Q: The target is a [ribosomal protein bS18]-alanine N-acetyltransferase from Erysipelotrichaceae, possibly one domain of it: MILREMKLDDLDAVLEIENEAFSDHWPRTAYEYEISENEFSTAFVAVDGEQIVGAAVSYLIFDDAQIATIAVRKSHQGQGIGSLMMDKIVQDADAAGCSTLSLEVRISNTPAIKLYEKYGFINVNIRKGYYADGEDAYLMIKPLGGQTAWVD

The starting design is an 89-residue minibinder: HNLSPDERAERRERRKQQMKKVFEMMRLAFIAMRPGHAEIVDEVVDDLREMMEEDPEAGKEAVEMLIQFVKAYGNDKRIIGILERFLGR

The predicted pose of the binder on its target:
Amino acid sequence: MILREMKLDDLDAVLEIENEAFSDHWPRTAYEYEISENEFSTAFVAVDGEQIVGAAVSYLIFDDAQIATIAVRKSHQGQGIGSLMMDKIVQDADAAGCSTLSLEVRISNTPAIKLYEKYGFINVNIRKGYYADGEDAYLMIKPLGGQTAWVD
Amino acid sequence: HNLSPDERAERRERRKQQMKKVFEMMRLAFIAMRPGHAEIVDEVVDDLREMMEEDPEAGKEAVEMLIQFVKAYGNDKRIIGILERFLGR
């Protein structure tokens, strides 16, 4: 099991995972934007042999980090792949000196909320109507160490 | 011309705050693309107008980033049209 950079050639598999995981899934053009255009974005996949089994996009925006999306292929859930991807995101944010890591999660998604609370995320706000079907999101934030080295 | 260490730190902090605003505006634009939430675009417009007044180049960059985001995440032509007016288009 390895984590590696998401490539455009991965997107058929990534969209399969996206469609399994979310009812209001990202379009292909959103992933293309994150891979090719967004300089603050890290898009990566979890690979088991040759099979893509997980996908994530995170943002590193100076001293703040965000999880834009994270999902594990249904057939491979419960094997620690989500934790592996979360650990990478936290490690990348810590190495960049970020003071916070944030995400949005459906208020109805109790299992995910409990998992994020276990990772030290705290619910700090509600985004009204965040999801396409009108469901609200919790904004959850994890405090981090908070050192950033920037060159002028 | 050379910036002092304090001036470099202030510029870095201003850039950070500007980019945090841009990503919040992206979240708001995402919500504004939903049926029944169109009025949320007014918050984005107000934030952009403020940024454009304070730092025109950062504001122009923010508008361009938001246009690309909206094209990628829903291609809402009403919101794109509103954003393009900031560029004189």

Where do they meet?

A: Every structure and binding outcome here is a computational prediction, not an assay result. Binder helix 1 lies across the target's hydrophobic Phe40, Tyr59, Ile61 and Phe62, and reaches its charged Asp63, Asp64, Glu104 and Arg127. The following binder loop meets target Tyr131 and Ala132, while helix 3 rests by the target helix bearing Thr29, Ala30, Tyr33 and Glu34. Each candidate is compared with the parent sequence, the best so far, and only improvements carry forward.

Q: Binder Lys20, in helix 1, forms salt bridges with target Asp63 and Asp64. Does p.Lys20Leu undermine what the parent sequence does well?

A: Yes, predicted binding weakens, and no reliable pose emerges. In this background, leucine may not make up for the lost charge pairing.

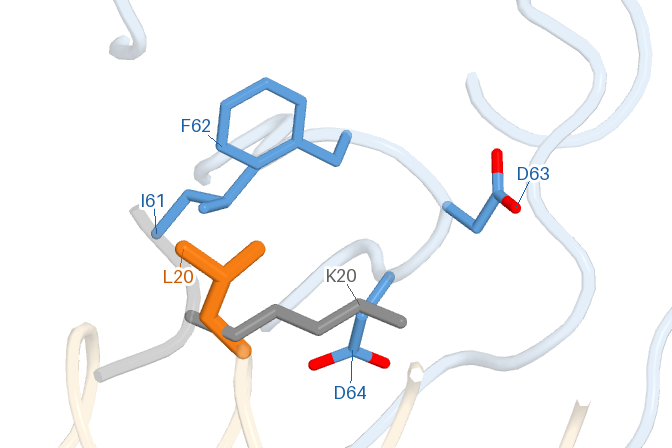
The p.Lys20Leu swap, with the old side chain gray, the new one orange, and target Ile61, Phe62, Asp63 and Asp64 blue. Here and below, any dashes link polar atoms that lie close in one sampled model; the text goes by what most predictions agree on, which may be fewer bonds.

Q: Binder loop residue Arg34 rests against target Tyr131 and Ala132. Does binding survive p.Arg34Ser intact?

A: No, it is predicted to weaken. The placement is uncertain, but serine is probably too short to cover that target loop.

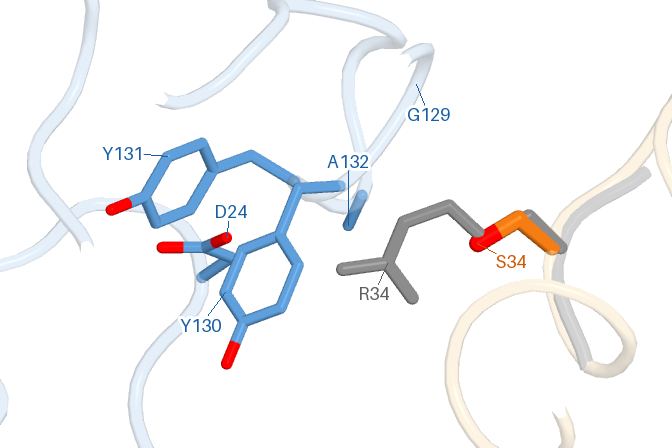
The p.Arg34Ser swap overlaid on the parent pose, near target Tyr131 and Ala132.

Q: How would binding shift if that same arginine gave way in p.Arg34Phe?

A: It would likely weaken. No dependable pose is predicted, though the result suggests that bulk alone cannot replace arginine's flexible reach and polar tip.

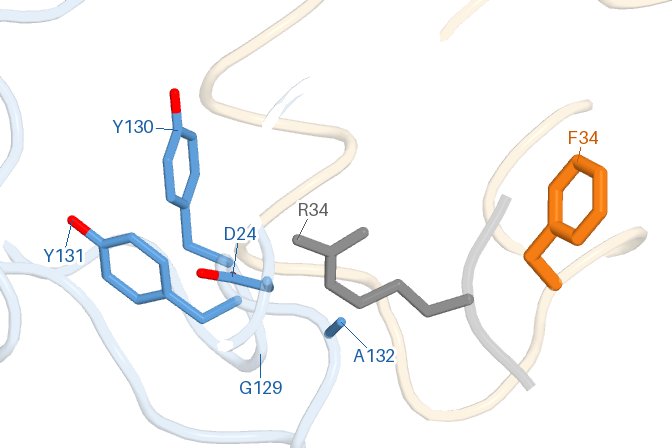
The p.Arg34Phe swap overlaid on the parent pose, near target Tyr131 and Ala132.

Q: Binder Tyr73, in helix 3, touches target Trp26 and Ala30 and hydrogen-bonds to Glu34. Is it true that p.Tyr73Phe would leave binding unaffected?

A: No, predicted binding drops, and the pose is unresolved. Phenylalanine lacks only the hydroxyl, so the bond to target Glu34 probably matters.

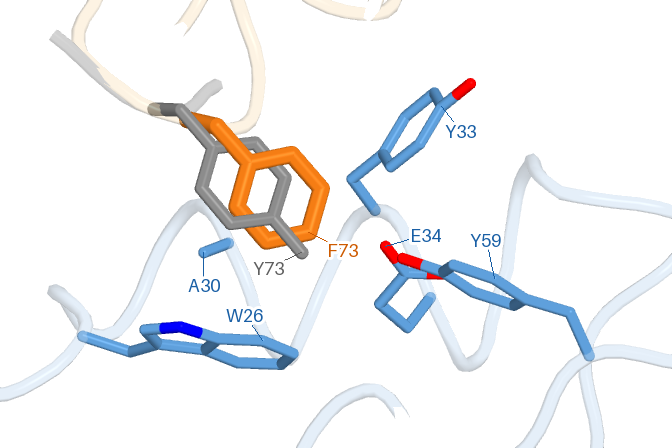
The p.Tyr73Phe swap overlaid on the parent pose, near target Trp26, Ala30 and Glu34.

Q: Binder Glu24, in helix 1, pairs with target Arg127. What is the expected affinity change for p.Glu24Asp?

A: A decrease, with no trustworthy geometry. Aspartate keeps the charge but is one carbon shorter, which may strain the salt bridge.

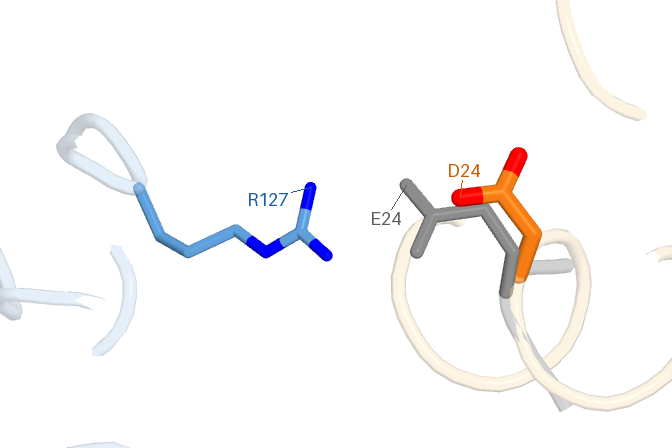
The p.Glu24Asp swap overlaid on the parent pose, near target Arg127.

Q: Binder Arg11, in helix 1, has no lasting target contact. Does p.Arg11Asn undermine the parent sequence?

A: Yes, modelled binding weakens and the pose is unclear. The contacts do not explain this.

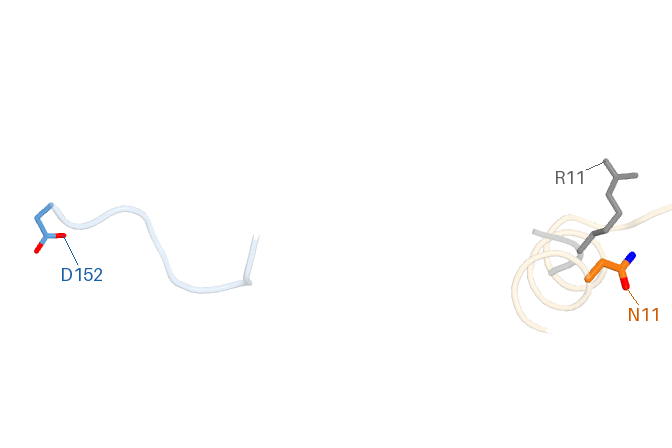
The p.Arg11Asn swap with target Asp152.

Q: Binder Ala72, in helix 3, sits against target Tyr33, and its backbone hydrogen-bonds to target Thr29. Does binding survive p.Ala72Phe intact?

A: No, it is expected to weaken. The binder cannot be placed reliably, perhaps because a ring crowds this close approach between helices.

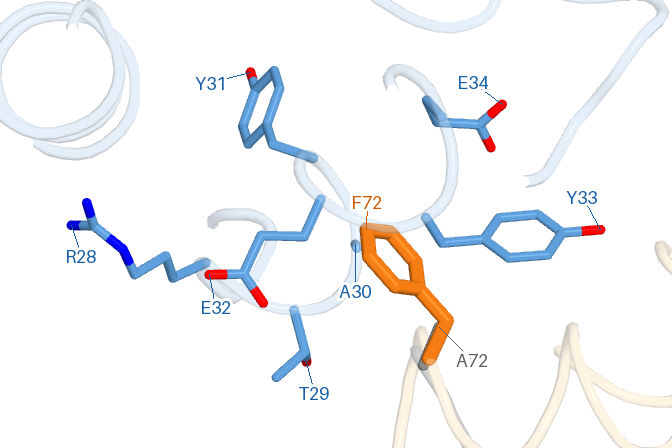
The p.Ala72Phe swap overlaid on the parent pose, near target Thr29, Ala30 and Tyr33.

Q: Binder Phe23, in helix 1, nestles among target Phe40, Tyr59 and Ile61. How would binding shift with p.Phe23Leu?

A: It is predicted to weaken. The new contacts are uncertain, but leucine probably fills this largely aromatic patch less fully than a ring.

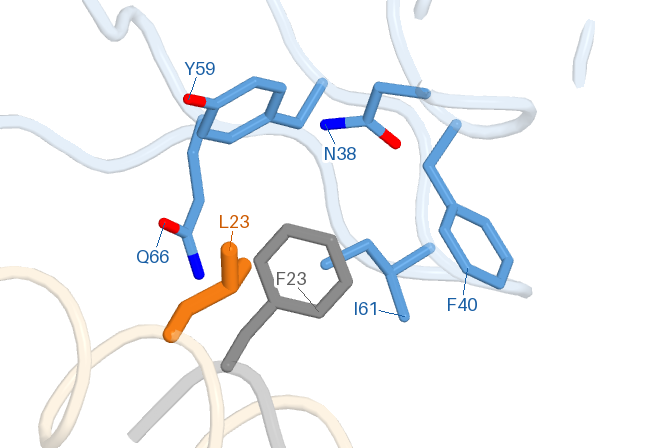
The p.Phe23Leu swap with target Phe40, Tyr59 and Ile61.

Q: Back at binder Ala72, beside target Thr29 and Tyr33, is it true that p.Ala72Glu would leave binding unaffected?

A: No, computed binding drops, without a settled pose. Size may again be the trouble, possibly compounded by repulsion from nearby target Glu34.

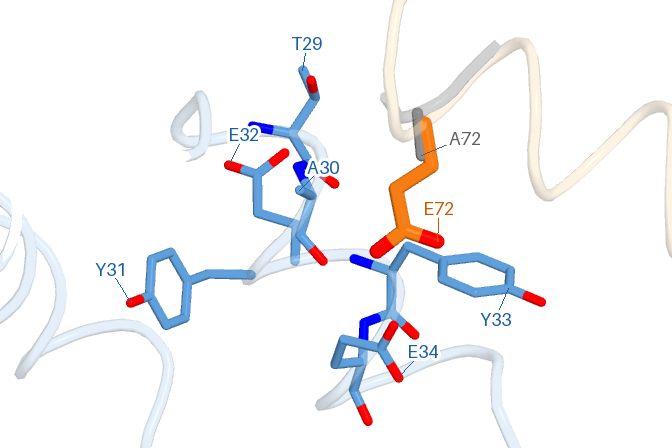
The p.Ala72Glu swap overlaid on the parent pose, near target Thr29, Tyr33 and Glu34.

Q: What affinity change is expected for binder p.Arg34Val, at the contact with target Tyr131 and Ala132?

A: A decrease, with the placement in doubt. Small, aromatic and branched replacements all fall short, suggesting that this loop favors arginine's combination of length and polarity.

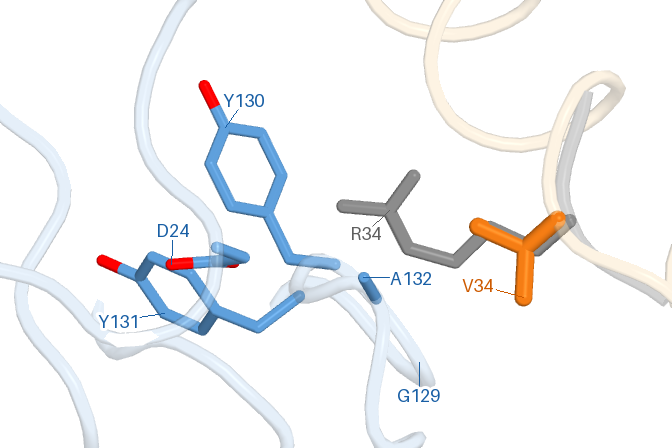
The p.Arg34Val swap overlaid on the parent pose, near target Tyr131 and Ala132.

Q: Binder Arg12, in helix 1, makes no consistent target contact. Does p.Arg12Asn undermine the parent sequence?

A: No, it roughly keeps pace in the predictions. Asparagine finds no steady partner either, which may explain the tie. The parent sequence is still the starting design.

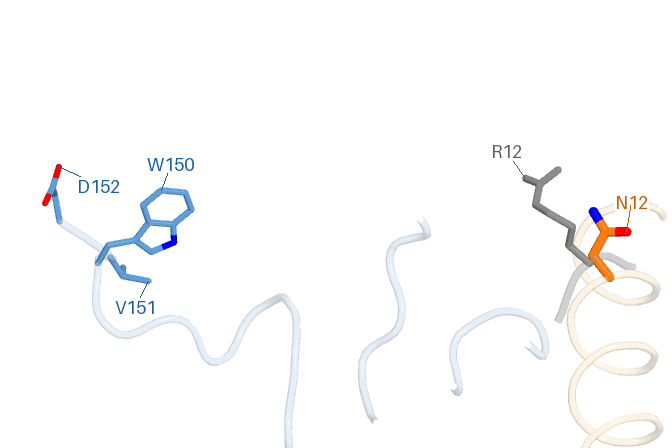
The p.Arg12Asn swap with target Trp150, Val151 and Asp152.

Q: Binder Gln68, in helix 3, only grazes target Tyr33. Does binding survive p.Gln68Ile intact?

A: No, predicted binding weakens, leaving no clear pose. Isoleucine branches close to the backbone and may obstruct the approach to the target helix.

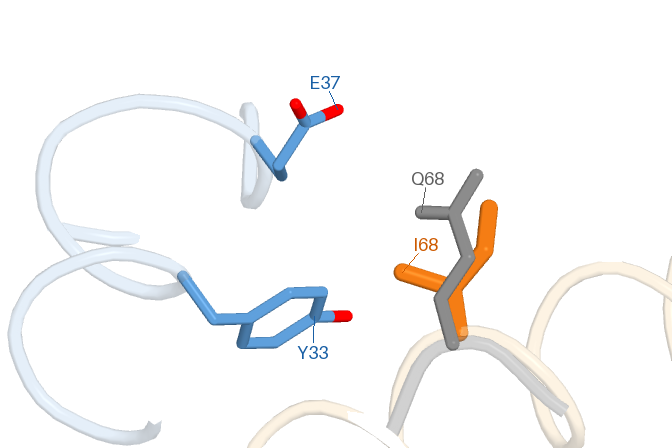
The p.Gln68Ile swap overlaid on the parent pose, near target Tyr33 and Glu37.

Q: How would binding shift if the binder took on p.Ala72Lys, where alanine meets target Thr29 and Tyr33?

A: It is expected to weaken, and the geometry is uncertain. Aromatic, acidic and basic replacements all fare worse than alanine, which points to a lack of room more than to charge.

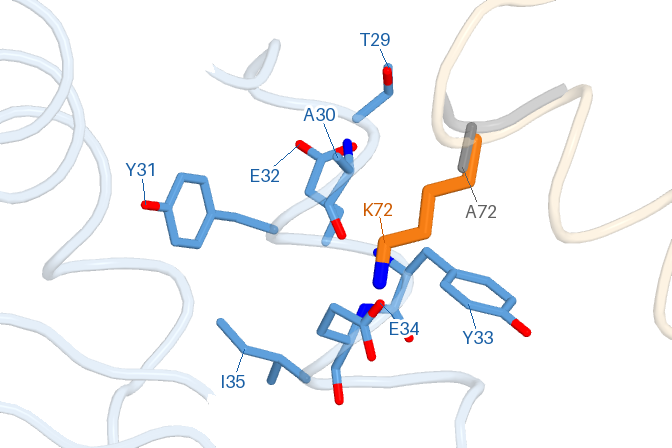
The p.Ala72Lys swap overlaid on the parent pose, near target Thr29, Tyr33 and Glu34.

Q: At binder Gln68, with its glancing contact on target Tyr33, is it true that p.Gln68Gly would leave binding unaffected?

A: No, predicted binding rises, and this candidate becomes the parent sequence. Glycine still just brushes target Tyr33, but binder Ala72 gains a hydrogen bond to target Ala30, backbone to backbone. Binder Arg27 loses its bond to target Ser102. Removing the side chain may let the helices settle closer.

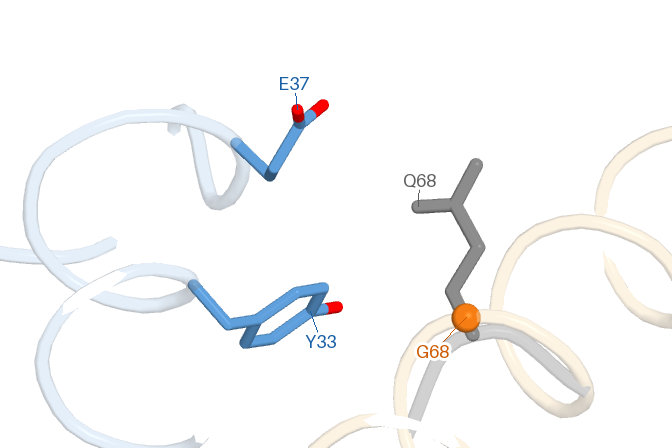
The p.Gln68Gly swap with target Tyr33 and Glu37.

Q: In this parent sequence, binder Lys20 forms salt bridges with target Asp63 and Asp64 and also leans on Asp64. What is the expected affinity change for p.Lys20Leu here?

A: An increase, so the swap joins Gly68 in the parent sequence. Leucine gives up the salt bridges but lies against target Ile61 and Asp64, and binder Arg12 now reaches target Phe62. The same swap is unfavorable in the starting design, so Gly68 may seat the binder in a way that lets this hydrophobic contact pay off.

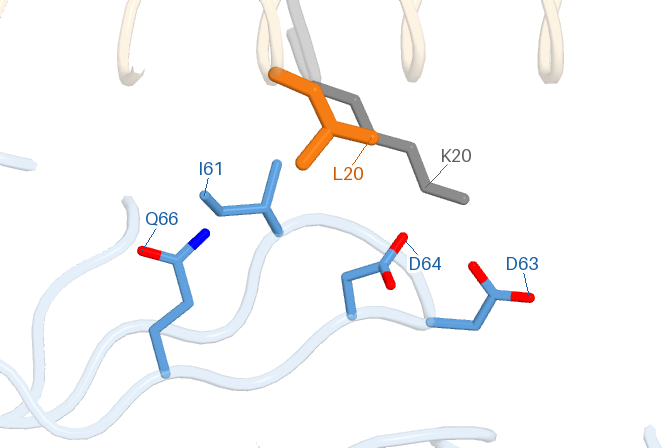
The p.Lys20Leu swap with target Ile61, Asp63, Asp64 and Gln66.

Q: With binder Arg12 resting on target Phe62, does p.Arg12Tyr undermine the parent sequence?

A: Yes, predicted binding falls sharply, with no reliable placement. A rigid ring may not fit where the flexible arginine lies, and losing a positive charge near target Asp63 could add to the cost.

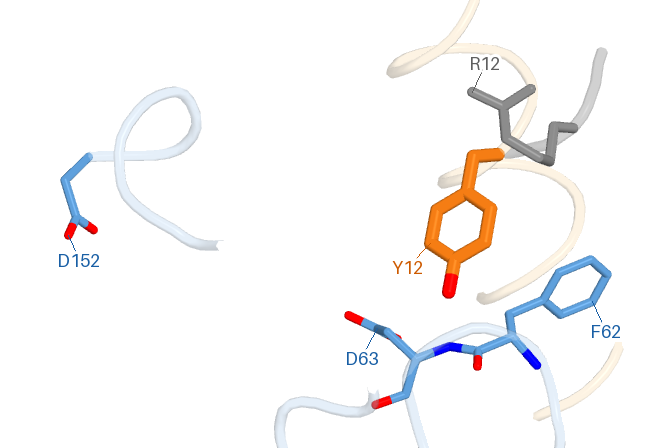
The p.Arg12Tyr swap with target Phe62, Asp63 and Asp152.

Q: Binder Phe30, in helix 1, touches target Tyr130 in the starting design but has no stable contact in the current parent sequence. Does binding survive p.Phe30Lys intact?

A: Yes, and it is predicted to improve greatly, making this candidate the parent sequence. Lysine only skims target Trp26, but binder Arg34 gains a hydrogen bond to the backbone of target Tyr131, and binder Met65 meets target Phe40. The benefit is probably indirect: replacing an idle ring with a flexible, polar side chain may help other residues settle onto the target.

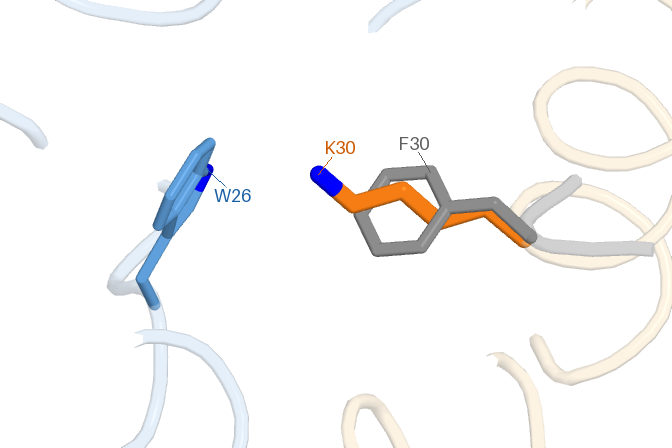
The p.Phe30Lys swap with target Trp26.

Q: Binder Arg15, in helix 1, lies against target Phe62. How would binding shift with p.Arg15Tyr?

A: It is predicted to weaken. Tyrosine keeps the contact with target Phe62, but binder Met65 loses its hold on target Phe40, suggesting that the ring nudges the binder out of position.

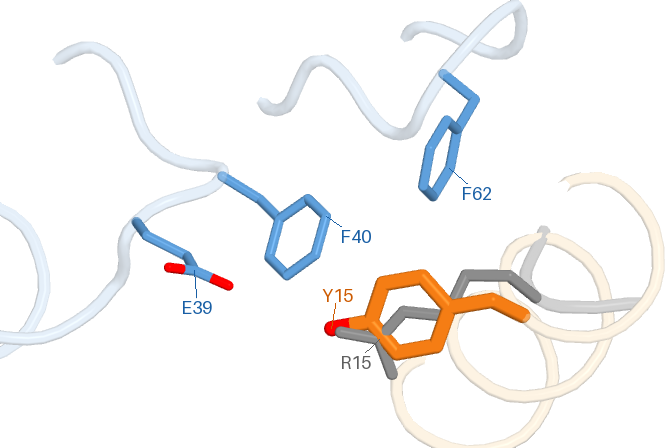
The p.Arg15Tyr swap with target Glu39, Phe40 and Phe62.

Q: Which candidate ranks best overall?

A: The one carrying p.Lys20Leu, p.Phe30Lys and p.Gln68Gly. It is predicted to bind far better than the starting design, and its interface is modelled with confidence. Its sequence is: HNLSPDERAERRERRKQQMLKVFEMMRLAKIAMRPGHAEIVDEVVDDLREMMEEDPEAGKEAVEMLIGFVKAYGNDKRIIGILERFLGR

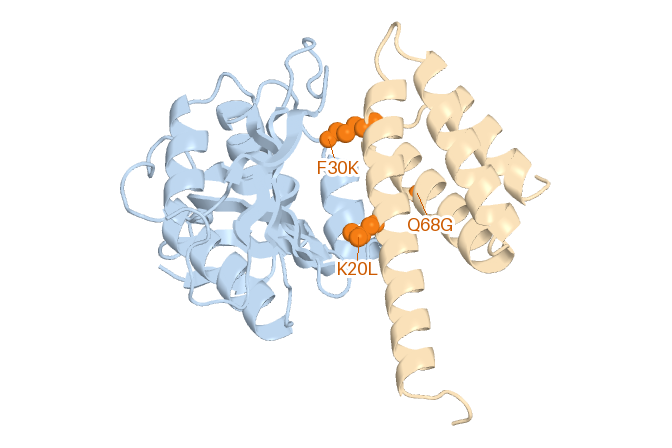
The final complex, with the target pale blue, the binder pale orange, and the side chains that differ from the start as orange spheres.

Q: What does this target want from a binder?

A: The predictions favor a hydrophobic center, with binder Met19, Leu20, Met65 and an aromatic Phe23 covering the patch formed by target Phe40, Tyr59, Ile61 and Phe62. Leu20 helps only once Gly68 is present. Long, basic binder residues Arg12, Arg15 and Lys16 surround target Phe62, with Lys16 also pairing with target Asp63.

Beside that center, they favor polar side chains with enough reach: binder Glu24 for target Arg127, binder Arg27 for target Gln66 and Glu104, and binder Arg34 for the target backbone from Gly129 to Tyr131. Lysine is preferred to phenylalanine at binder position 30. On helix 3, small Gly68 and Ala72 appear to allow a close approach, while binder Phe69 rests on target Tyr33 and binder Tyr73 offers its hydroxyl to target Glu34.

The predictions argue against bulk at binder position 72, isoleucine at 68, tyrosine at 12 or 15, asparagine at 11, smaller side chains at 23 or 24, and the loss of Arg34 or the Tyr73 hydroxyl.